Designing a nanobody against a Streptomyces integron gene cassette protein

A site that mixes hydrophobic side chains with acidic ones poses a chemical problem: burying nonpolar surface is favorable, but taking water away from a charged group is costly unless a polar partner replaces it. The target here, an integron gene cassette protein from Streptomyces, presents such a mixture, mostly on strands and loops. The binder is a nanobody, a single antibody domain with three variable loops, CDR1, CDR2 and CDR3.

Target sequence: MATYLALFDDSSTPCRIEPSALTPVLQDIWADTVIDPTIRSEARGFTWSFQTSCGSAETYLHTDGTCLYIDAALTDAAQIACIFRDCVPGSIEVIFCDQGYNFDLVITPDTTPAELIGKADALP

Starting nanobody: QLQLVESGGGLVQAGGSMRLSCAASGTFSFRFMGWHRQAPGKQRELVAKIIGKRPFFDDSVKGRFTISRDNTKNTVYLQMNSLKVEDTAVYYCAARLRGDNNTWYWGQGTQVTVSS

Modelled complex:
Amino acid sequence: MATYLALFDDSSTPCRIEPSALTPVLQDIWADTVIDPTIRSEARGFTWSFQTSCGSAETYLHTDGTCLYIDAALTDAAQIACIFRDCVPGSIEVIFCDQGYNFDLVITPDTTPAELIGKADALP
Amino acid sequence: QLQLVESGGGLVQAGGSMRLSCAASGTFSFRFMGWHRQAPGKQRELVAKIIGKRPFFDDSVKGRFTISRDNTKNTVYLQMNSLKVEDTAVYYCAARLRGDNNTWYWGQGTQVTVSS
């Protein structure tokens, strides 16, 4: 079960993120990134796994290309969410939230991982 | 002020179905809408939410409940099938406005009671 999500609504402006947009960026940051291209469910359309200074991290893309599921510590999840944001056209609102929906935050094209972490930590 | 008005609650036998509706006053652009529930003595918990076309469900209701949204009417619907006694709760409509990061808007709640 993923801890965090980064997602957008494609109903007004069609948009779909392909794994090829994310893979080279993730591999550049985490050279040990392992990919699993197997569709395991609608939510697990393509999976990346890697090690960070915070431990094991896993992220996976929904088959419709609009939702990235992130199972990682908040610091890594914020970085991954900003990477996802950078793949999405700036006119489309991208949301960072937890799976329990205790918080949600807009990621703008100018939002940094540090800002996102700060906002998430400040929420009740 | 935005108001969310739930309708459709009531009493139903186990195995039955019920449909809840939630209409928002005014003309607002919603980031997402959803449903939470609170059983006596328990914390309010997420049941389902919808962002665009993408539904998310608590594991306890997956496969039994569906959620849909009509953006032109600012209305969200919860279809509850195969109801169980443990689904008994007050069901609250919830929403977040586009451009507002920190404010939840809640309905008054509607009681759903599932009898065995």

Residues are numbered sequentially along each chain, not by an antibody convention. All structures and changes in binding described here are computed, not measured. Each variant is compared with the parent sequence, meaning the best design up to that point.

1. What is your best estimate: does p.Lys49Asn, in CDR2, strengthen, weaken or preserve binding? It preserves it, by this prediction. The starting nanobody has no reliably modelled position on the target. In the variant, Asn49 hydrogen-bonds to the backbone of target Gly100 and rests against target Tyr101, but these contacts bring no evident gain. Lys49 stays.

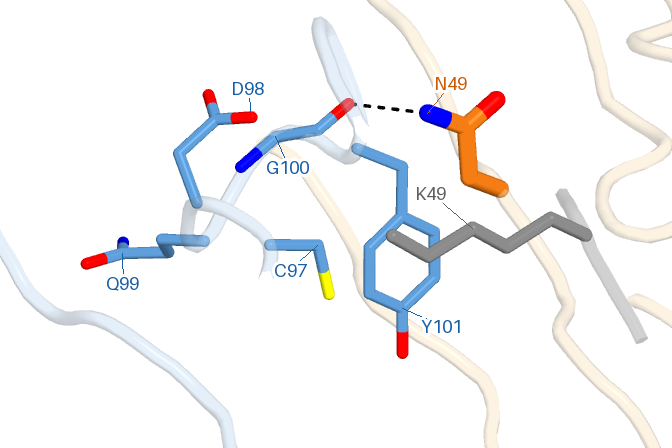
The p.Lys49Asn change near target Gly100 and Tyr101, with the old side chain in gray, the new one in orange and target residues in blue. Only one of the repeated predictions is pictured each time, with dashes for its possible hydrogen bonds; the text follows the consensus of the predictions, so the two can differ.

2. In predicted binding, is p.Gly52Phe, also in CDR2, an improvement or a regression over the parent sequence? An improvement. The previously uncertain complex takes on a definite arrangement, with Phe52 against target Leu7, Phe8, Asp9 and Ile95. Glycine has no side chain, so the ring probably helps by covering a largely hydrophobic patch that glycine cannot reach. Phe52 is carried forward.

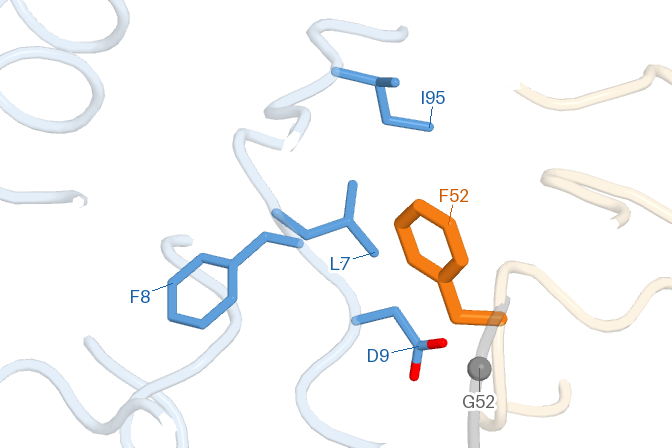
The p.Gly52Phe change beside target Leu7, Phe8, Asp9 and Ile95.

3. Which way does predicted affinity move with p.Phe32Ile + p.Trp104Met? Downward. In the parent sequence, Phe32 of CDR1 lies against target Tyr101, while Trp104 of CDR3 makes no consistent contact. The variant cannot be placed reliably on the target. Loss of the aromatic contact is a plausible cause, but the two changes cannot be separated, and neither is kept.

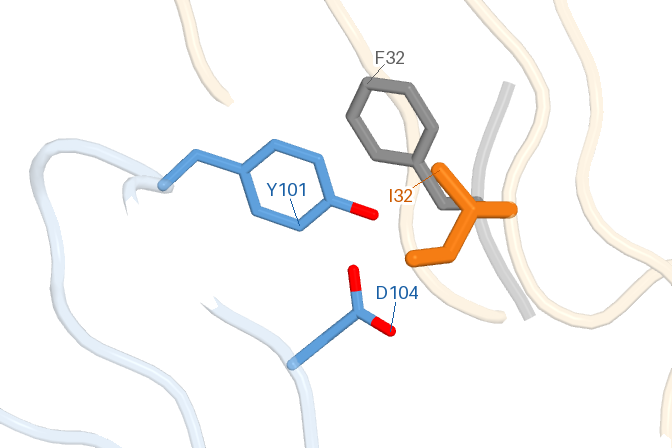
The p.Phe32Ile change with target Tyr101 and Asp104.

4. Imagine a binder that differs from the parent sequence only by p.Arg54Gly. How would its affinity compare? It is predicted to be far lower. Arg54, in CDR2, forms a salt bridge with target Asp64, hydrogen-bonds to target His62 and Thr66, and lies along target His62 and Cys67. With glycine, no dependable binding arrangement emerges. Removing the side chain probably leaves this patch uncovered and may also loosen the loop. Arg54 stays.

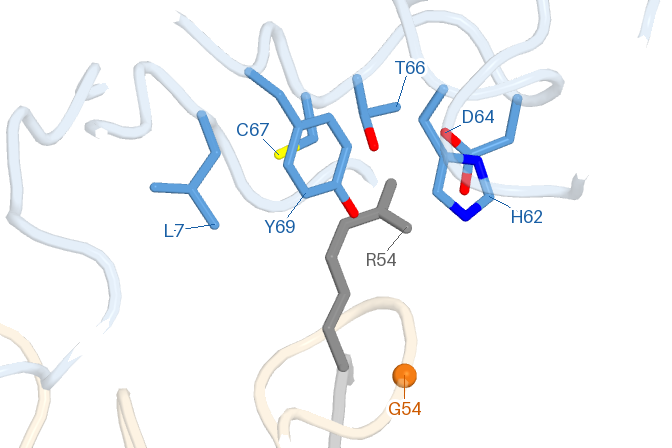
The p.Arg54Gly change near target His62, Asp64, Thr66 and Cys67.

5. Would you estimate that p.Ile51Glu + p.Trp104Lys strengthens, weakens or preserves binding? It weakens it, by this prediction. Ile51 of CDR2 sits against target Leu7 and Tyr101, whereas binder Trp104 has no regular partner. After the changes, the nanobody's placement becomes uncertain. A carboxylate would be costly to bury among those side chains, though the lysine may share the blame. Both changes are dropped.

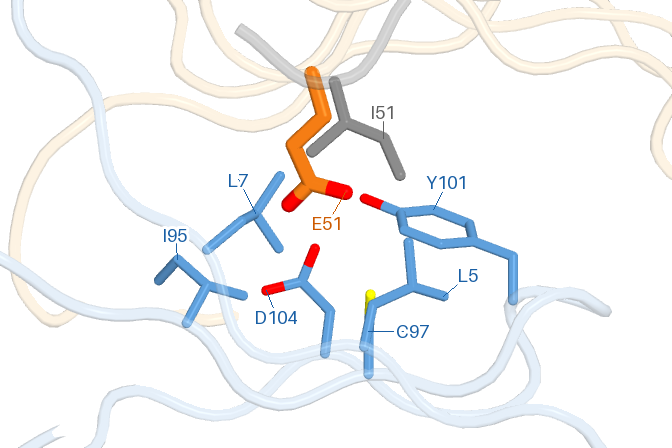
The p.Ile51Glu change near target Leu7, Ile95 and Tyr101.

6. Is p.Ile51Leu an improvement or a regression in modelled binding? A large improvement. Both isomers contact target Leu7 and Tyr101, so the differences appear elsewhere. Binder Phe32 reaches target Phe103, and binder Lys49 and Arg96 hydrogen-bond to the backbones of target Gly100 and Asn102, respectively. Binder Arg54 loses its hydrogen bond to target His62, and binder Arg98 its salt bridge to target Asp9. Leucine branches farther from the backbone, which may let the surfaces settle together better. Leu51 is kept.

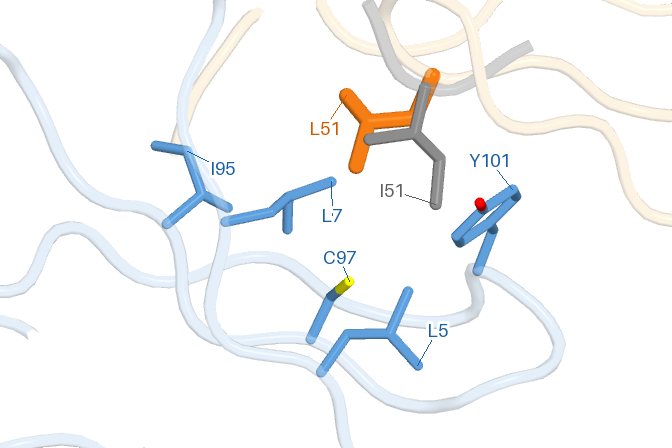
The p.Ile51Leu change among target Leu5, Leu7, Ile95, Cys97 and Tyr101.

7. In which direction does p.Arg98Tyr + p.Asn101Asp, both in CDR3, move computed affinity? Downward. Arg98 forms a salt bridge with target Glu93, which tyrosine only grazes, and binder position 101 has no stable contact before or after. The binder also loses the contact of Phe32 with target Phe103, and hydrogen bonds from Arg96 to target Asn102 and from Gly99 to target Asp104. The missing charge pair is a likely contributor, though it is not isolated here. Neither change is kept.

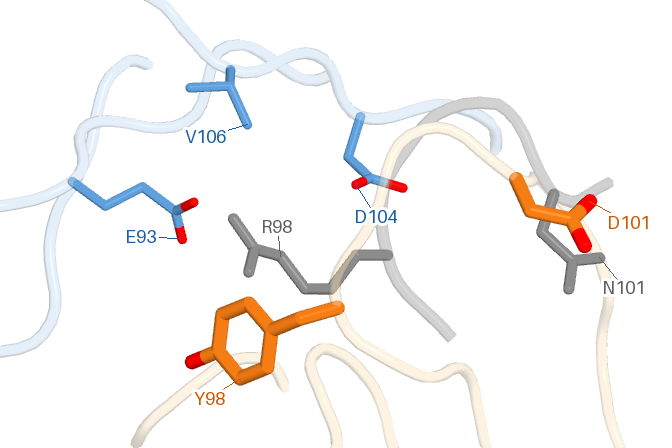
The p.Arg98Tyr + p.Asn101Asp changes with target Glu93, Asp104 and Val106.

8. Suppose the binder differs from the parent sequence only by p.Phe32Ala + p.Phe52Ala. How does its affinity compare? It is predicted to be lower. Binder position 32 lets go of target Tyr101, Phe103 and Asp104, and position 52 retains only a glancing contact with target Leu7. Binder Leu51 gains target Cys97 and binder Arg54 regains its hydrogen bond to target His62, but these apparently cannot make up for the missing rings. Both phenylalanines stay.

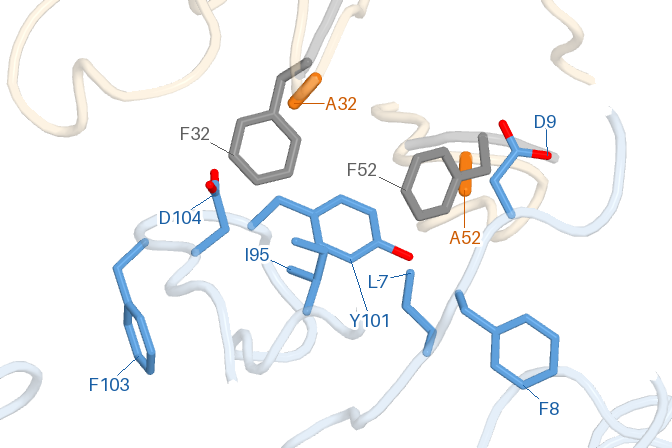
The p.Phe32Ala + p.Phe52Ala changes near target Leu7, Phe8, Ile95, Tyr101 and Phe103.

9. By your estimate, does p.Arg98Tyr alone strengthen, weaken or preserve binding? It weakens it, as computed. The salt bridge with target Glu93 gives way to faint contacts with target Asp9 and Glu93. Binder Phe32 again leaves target Phe103, and binder Lys49 and Arg96 lose hydrogen bonds to the target backbone. This change is therefore enough to do harm in this parent sequence, perhaps because the salt bridge steadies the wider interface. Arg98 stays.

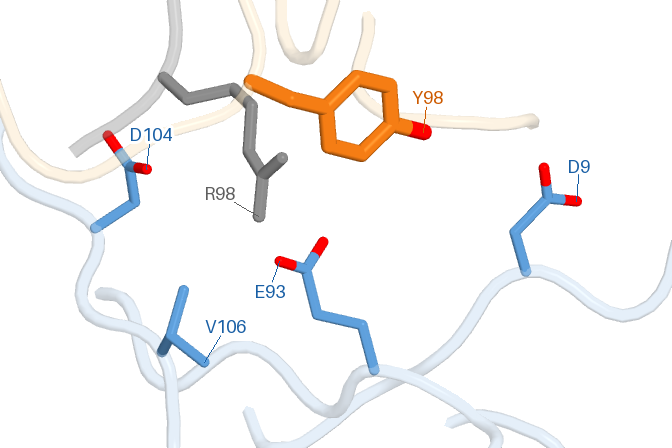
The p.Arg98Tyr change with target Asp9, Glu93, Asp104 and Val106.

10. For predicted binding, is p.Leu51Phe an improvement or a regression? A large regression. The ring meets target Leu7 and Tyr101 just as leucine does, but binder Arg98 switches from target Glu93 to Asp9, binder Phe32 loses target Phe103, and binder Arg96 loses its hydrogen bond to target Asn102. Taken with the isoleucine result, this suggests that shape matters here as well as hydrophobicity. Leu51 stays.

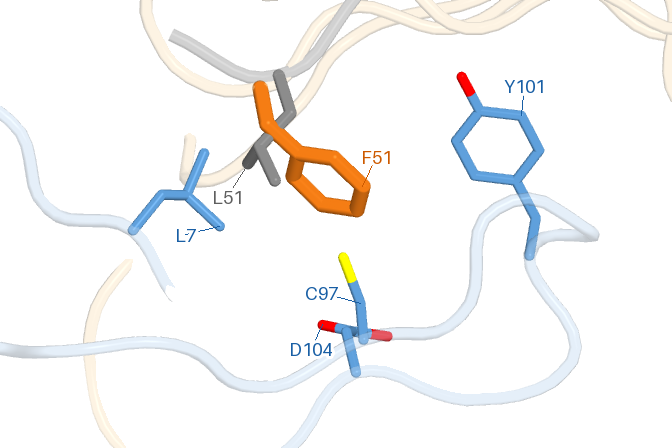
The p.Leu51Phe change beside target Leu7, Cys97 and Tyr101.

11. Which way does modelled affinity go with p.Phe32Ala + p.Arg54Ile + p.Asn101Asp? Upward. Ile54 trades arginine's polar interactions for nonpolar contact with target Leu7 and Cys67, Ala32 retains only target Tyr101, and Asp101 has no consistent partner. The nanobody also shifts: its Phe56 reaches target Leu5, its Trp104 meets target Tyr101, and its Arg98 pairs with target Asp9. Hydrogen bonds to the backbones of target Gly100 and Asn102 are lost. The new seating may favor hydrophobic packing, but no single change can take the credit. All three are carried forward.

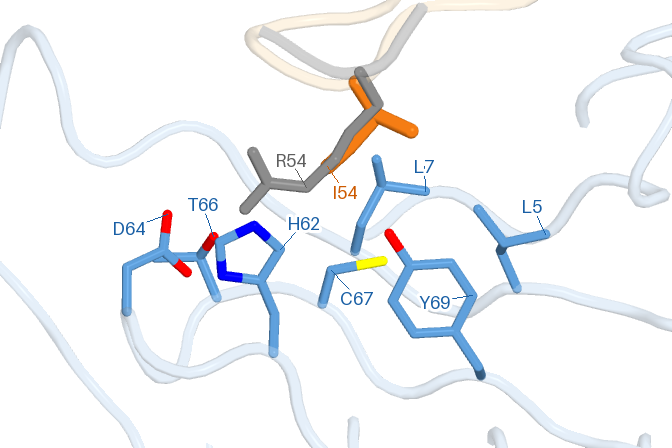
The p.Arg54Ile change near target Leu7, His62, Asp64 and Cys67.

12. Imagine the parent sequence with only p.Phe52Val + p.Arg98His added. How would its affinity compare? It is expected to be far lower. Val52 still touches target Leu7 and Asp9 but falls short of target Phe8 and Ile95. His98 hydrogen-bonds to target Glu93 in place of arginine's salt bridge with target Asp9, and binder Ile54 leaves target Leu7. Thinner coverage of the hydrophobic patch is a reasonable explanation, although either change could contribute. Both are discarded.

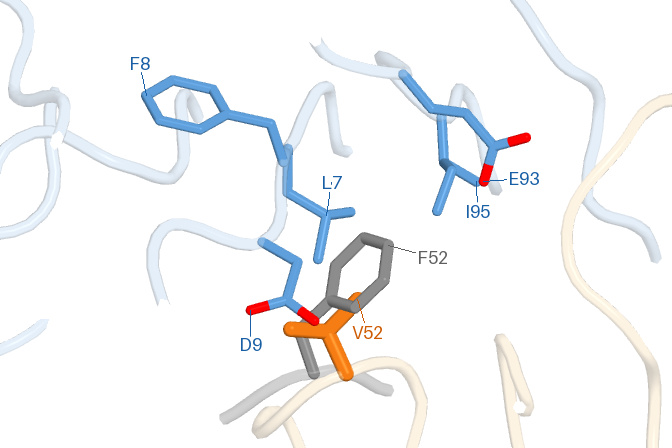
The p.Phe52Val change beside target Leu7, Phe8, Asp9 and Ile95.

13. What is your estimate for p.Phe56Met, in CDR2: stronger, weaker or preserved binding? Weaker, by this prediction. Phe56 spans target Leu5, Cys97, Gln99, Gly100 and Tyr101, of which methionine holds only Tyr101. New contacts from binder Lys53 and Ile54 to target Asp64 and His62 do not compensate. A broad, rigid ring probably covers this surface better than a flexible chain. Phe56 stays.

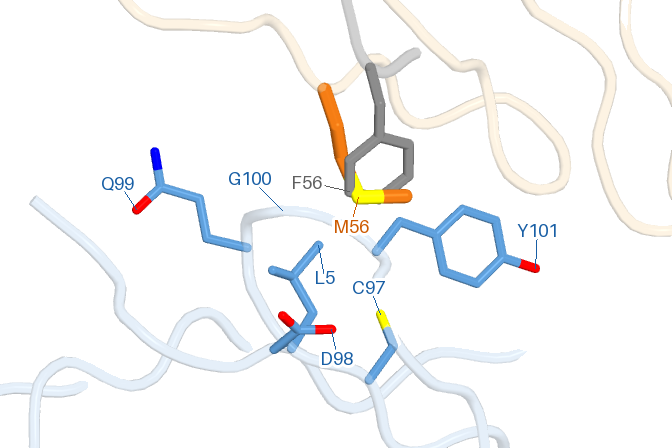
The p.Phe56Met change with target Leu5, Cys97, Gln99, Gly100 and Tyr101.

14. Is p.Phe56Asn + p.Gly99Lys an improvement or a regression in computed binding? A large regression. Asn56 hydrogen-bonds to the backbone of target Gln99 and still touches target Tyr101, but gives up target Leu5, Cys97 and Gly100. In CDR3, Gly99 brushes target Glu93, while lysine finds no lasting partner. The hydrogen bond seems a poor exchange for the ring, and replacing glycine may also strain the loop. Neither change is kept.

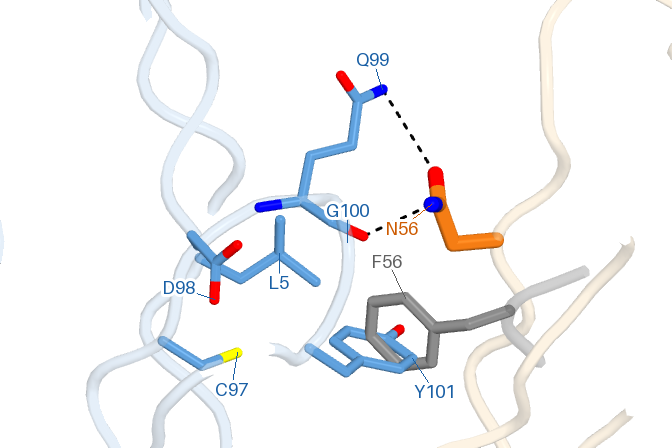
The p.Phe56Asn change near target Leu5, Cys97, Gln99 and Tyr101.

15. Where does predicted affinity move when p.Arg98Tyr is made in the present parent sequence? Essentially nowhere. The salt bridge with target Asp9 gives way to light contacts with target Asp9 and Glu93, and the other contacts hold. The contrast with variant 9 suggests that the shifted nanobody depends less on this arginine, so a verdict on a change needs revisiting when its surroundings move. With no gain, Arg98 stays.

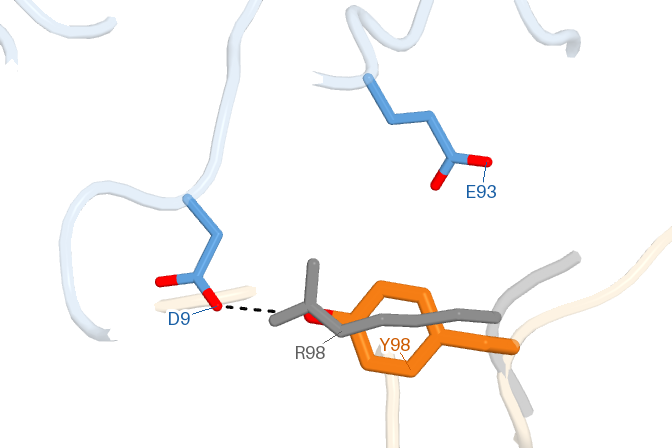
The p.Arg98Tyr change beside target Asp9 and Glu93.

16. Picture a binder that differs from the parent sequence only by p.Ile54Phe + p.Arg98Val. How would its affinity compare? It is computed to be far lower. Phe54 keeps target Leu7 and Cys67 and adds target His62. Val98 forfeits the salt bridge with target Asp9 and scarcely reaches target Glu93, while binder Lys49 loses its hydrogen bond to the backbone of target Tyr101. The ring may crowd its site, or valine may suit CDR3 poorly; the contacts do not settle which. Both are dropped.

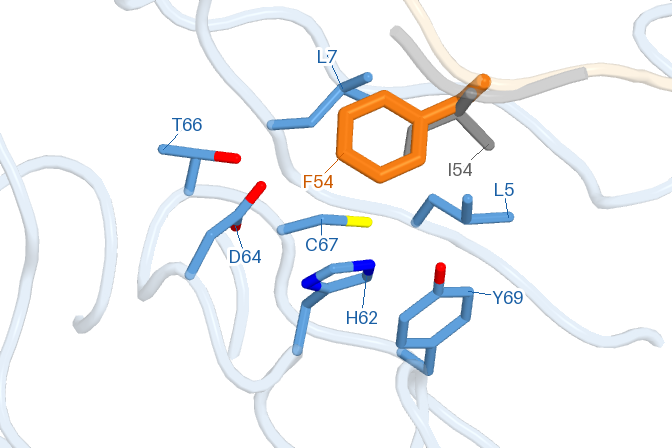
The p.Ile54Phe change near target Leu7, His62 and Cys67.

17. Would you expect p.Phe30Ile + p.Arg98Lys to strengthen, weaken or preserve binding? It strengthens it, by this prediction. Position 30, in CDR1, has no persistent target contact with either side chain. Lys98 only skims target Glu93, where arginine pairs with target Asp9, and binder Lys53 comes to rest against target Asp64. These contacts do not readily explain the gain. Both changes are carried forward.

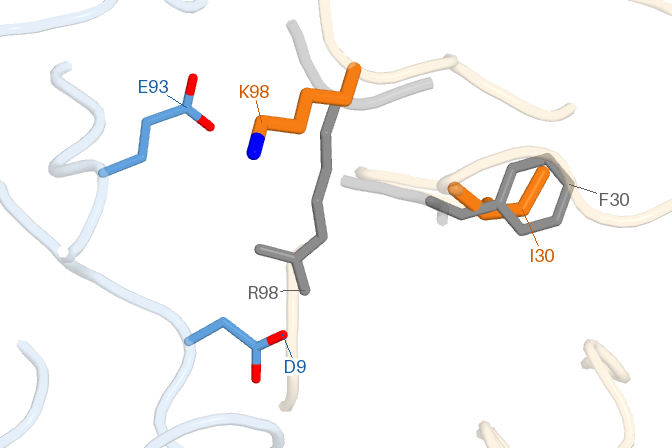
The p.Phe30Ile + p.Arg98Lys changes with target Asp9 and Glu93.

18. In modelled binding, is p.Phe52Trp + p.Lys98Asn an improvement or a regression? A regression. Trp52 meets the same target residues as phenylalanine, and Asn98, like lysine, hardly touches target Glu93. Binder Lys53 loses target Asp64. The larger ring may fit less well, or removing a positive charge near acidic residues may cost something, but neither effect is isolated. The parent sequence stands.

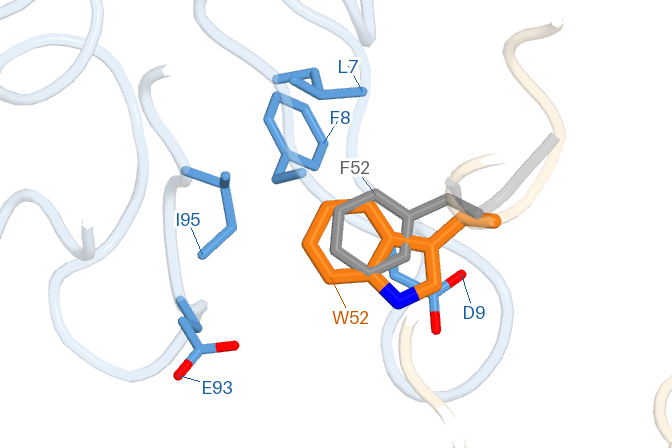
The p.Phe52Trp change beside target Leu7, Phe8, Asp9 and Ile95.

19. Which direction does predicted affinity take with p.Lys98Tyr + p.Trp104Asp? Upward. Tyr98 lies against target Glu93 more fully than lysine does, while binder position 104 gives up target Tyr101. That tyrosine also loses binder Ala32 and a hydrogen bond from binder Lys49, but gains binder Arg96. Binder Leu51 reaches target Ile95, and the backbone of binder Gly99 hydrogen-bonds to target Glu93. The pair may work by rearranging CDR3, and both changes are kept.

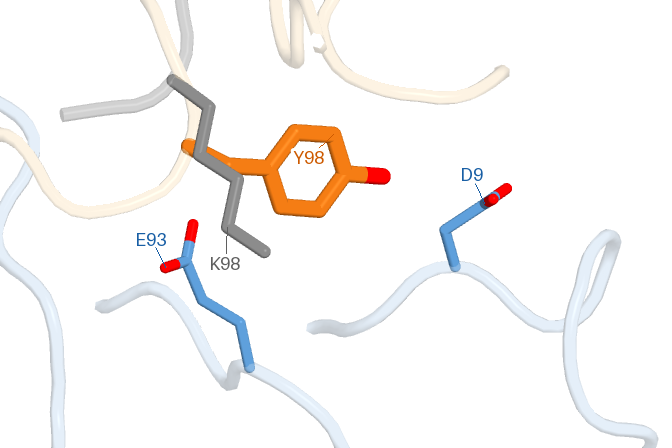
The p.Lys98Tyr change with target Asp9 and Glu93.

Variant 19 is the best design overall, with a confidently modelled interface and far better predicted binding than the starting nanobody. It carries p.Phe30Ile + p.Phe32Ala + p.Ile51Leu + p.Gly52Phe + p.Arg54Ile + p.Arg98Tyr + p.Asn101Asp + p.Trp104Asp.

Final nanobody: QLQLVESGGGLVQAGGSMRLSCAASGTFSIRAMGWHRQAPGKQRELVAKILFKIPFFDDSVKGRFTISRDNTKNTVYLQMNSLKVEDTAVYYCAARLYGDDNTDYWGQGTQVTVSS

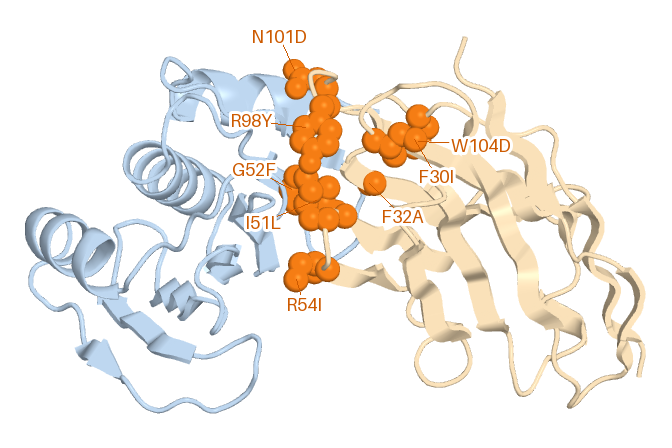
The whole final complex, with the target in pale blue, the binder in pale orange and the side chains that differ from the start as orange spheres.

The predictions favor a hydrophobic CDR2 laid across target Leu5, Leu7, Ile95, Cys97 and Tyr101. Single changes give the clearest support to leucine at binder position 51 and phenylalanine at 52 and 56. Position 54 appears to need a side chain that reaches the target: arginine serves in the earlier arrangement, and isoleucine, introduced with other changes, in the later one.

Around this core, the favored design supplies polar partners. Binder Arg31 forms salt bridges with target Glu93 and Asp104, and binder Arg96 also pairs with target Asp104. Binder Asp101, at first without a partner, pairs with target Lys119, and binder Asn102 hydrogen-bonds to the backbone of target Asp104. None of these positions is tested alone. Binder position 98, beside target Asp9 and Glu93, depends on context, favoring arginine over tyrosine early but accepting tyrosine after the shift.

The predictions argue against phenylalanine or isoleucine in place of binder Leu51, glycine at 54, and a flexible chain in place of the ring at 56. Less directly, combined changes caution against a charge at 51, a smaller or larger side chain at 52, a ring at 54 and a small polar residue at 56. Overall, they favor closely fitted nonpolar side chains at the center of the site, with complementary charges and backbone hydrogen bonds around them.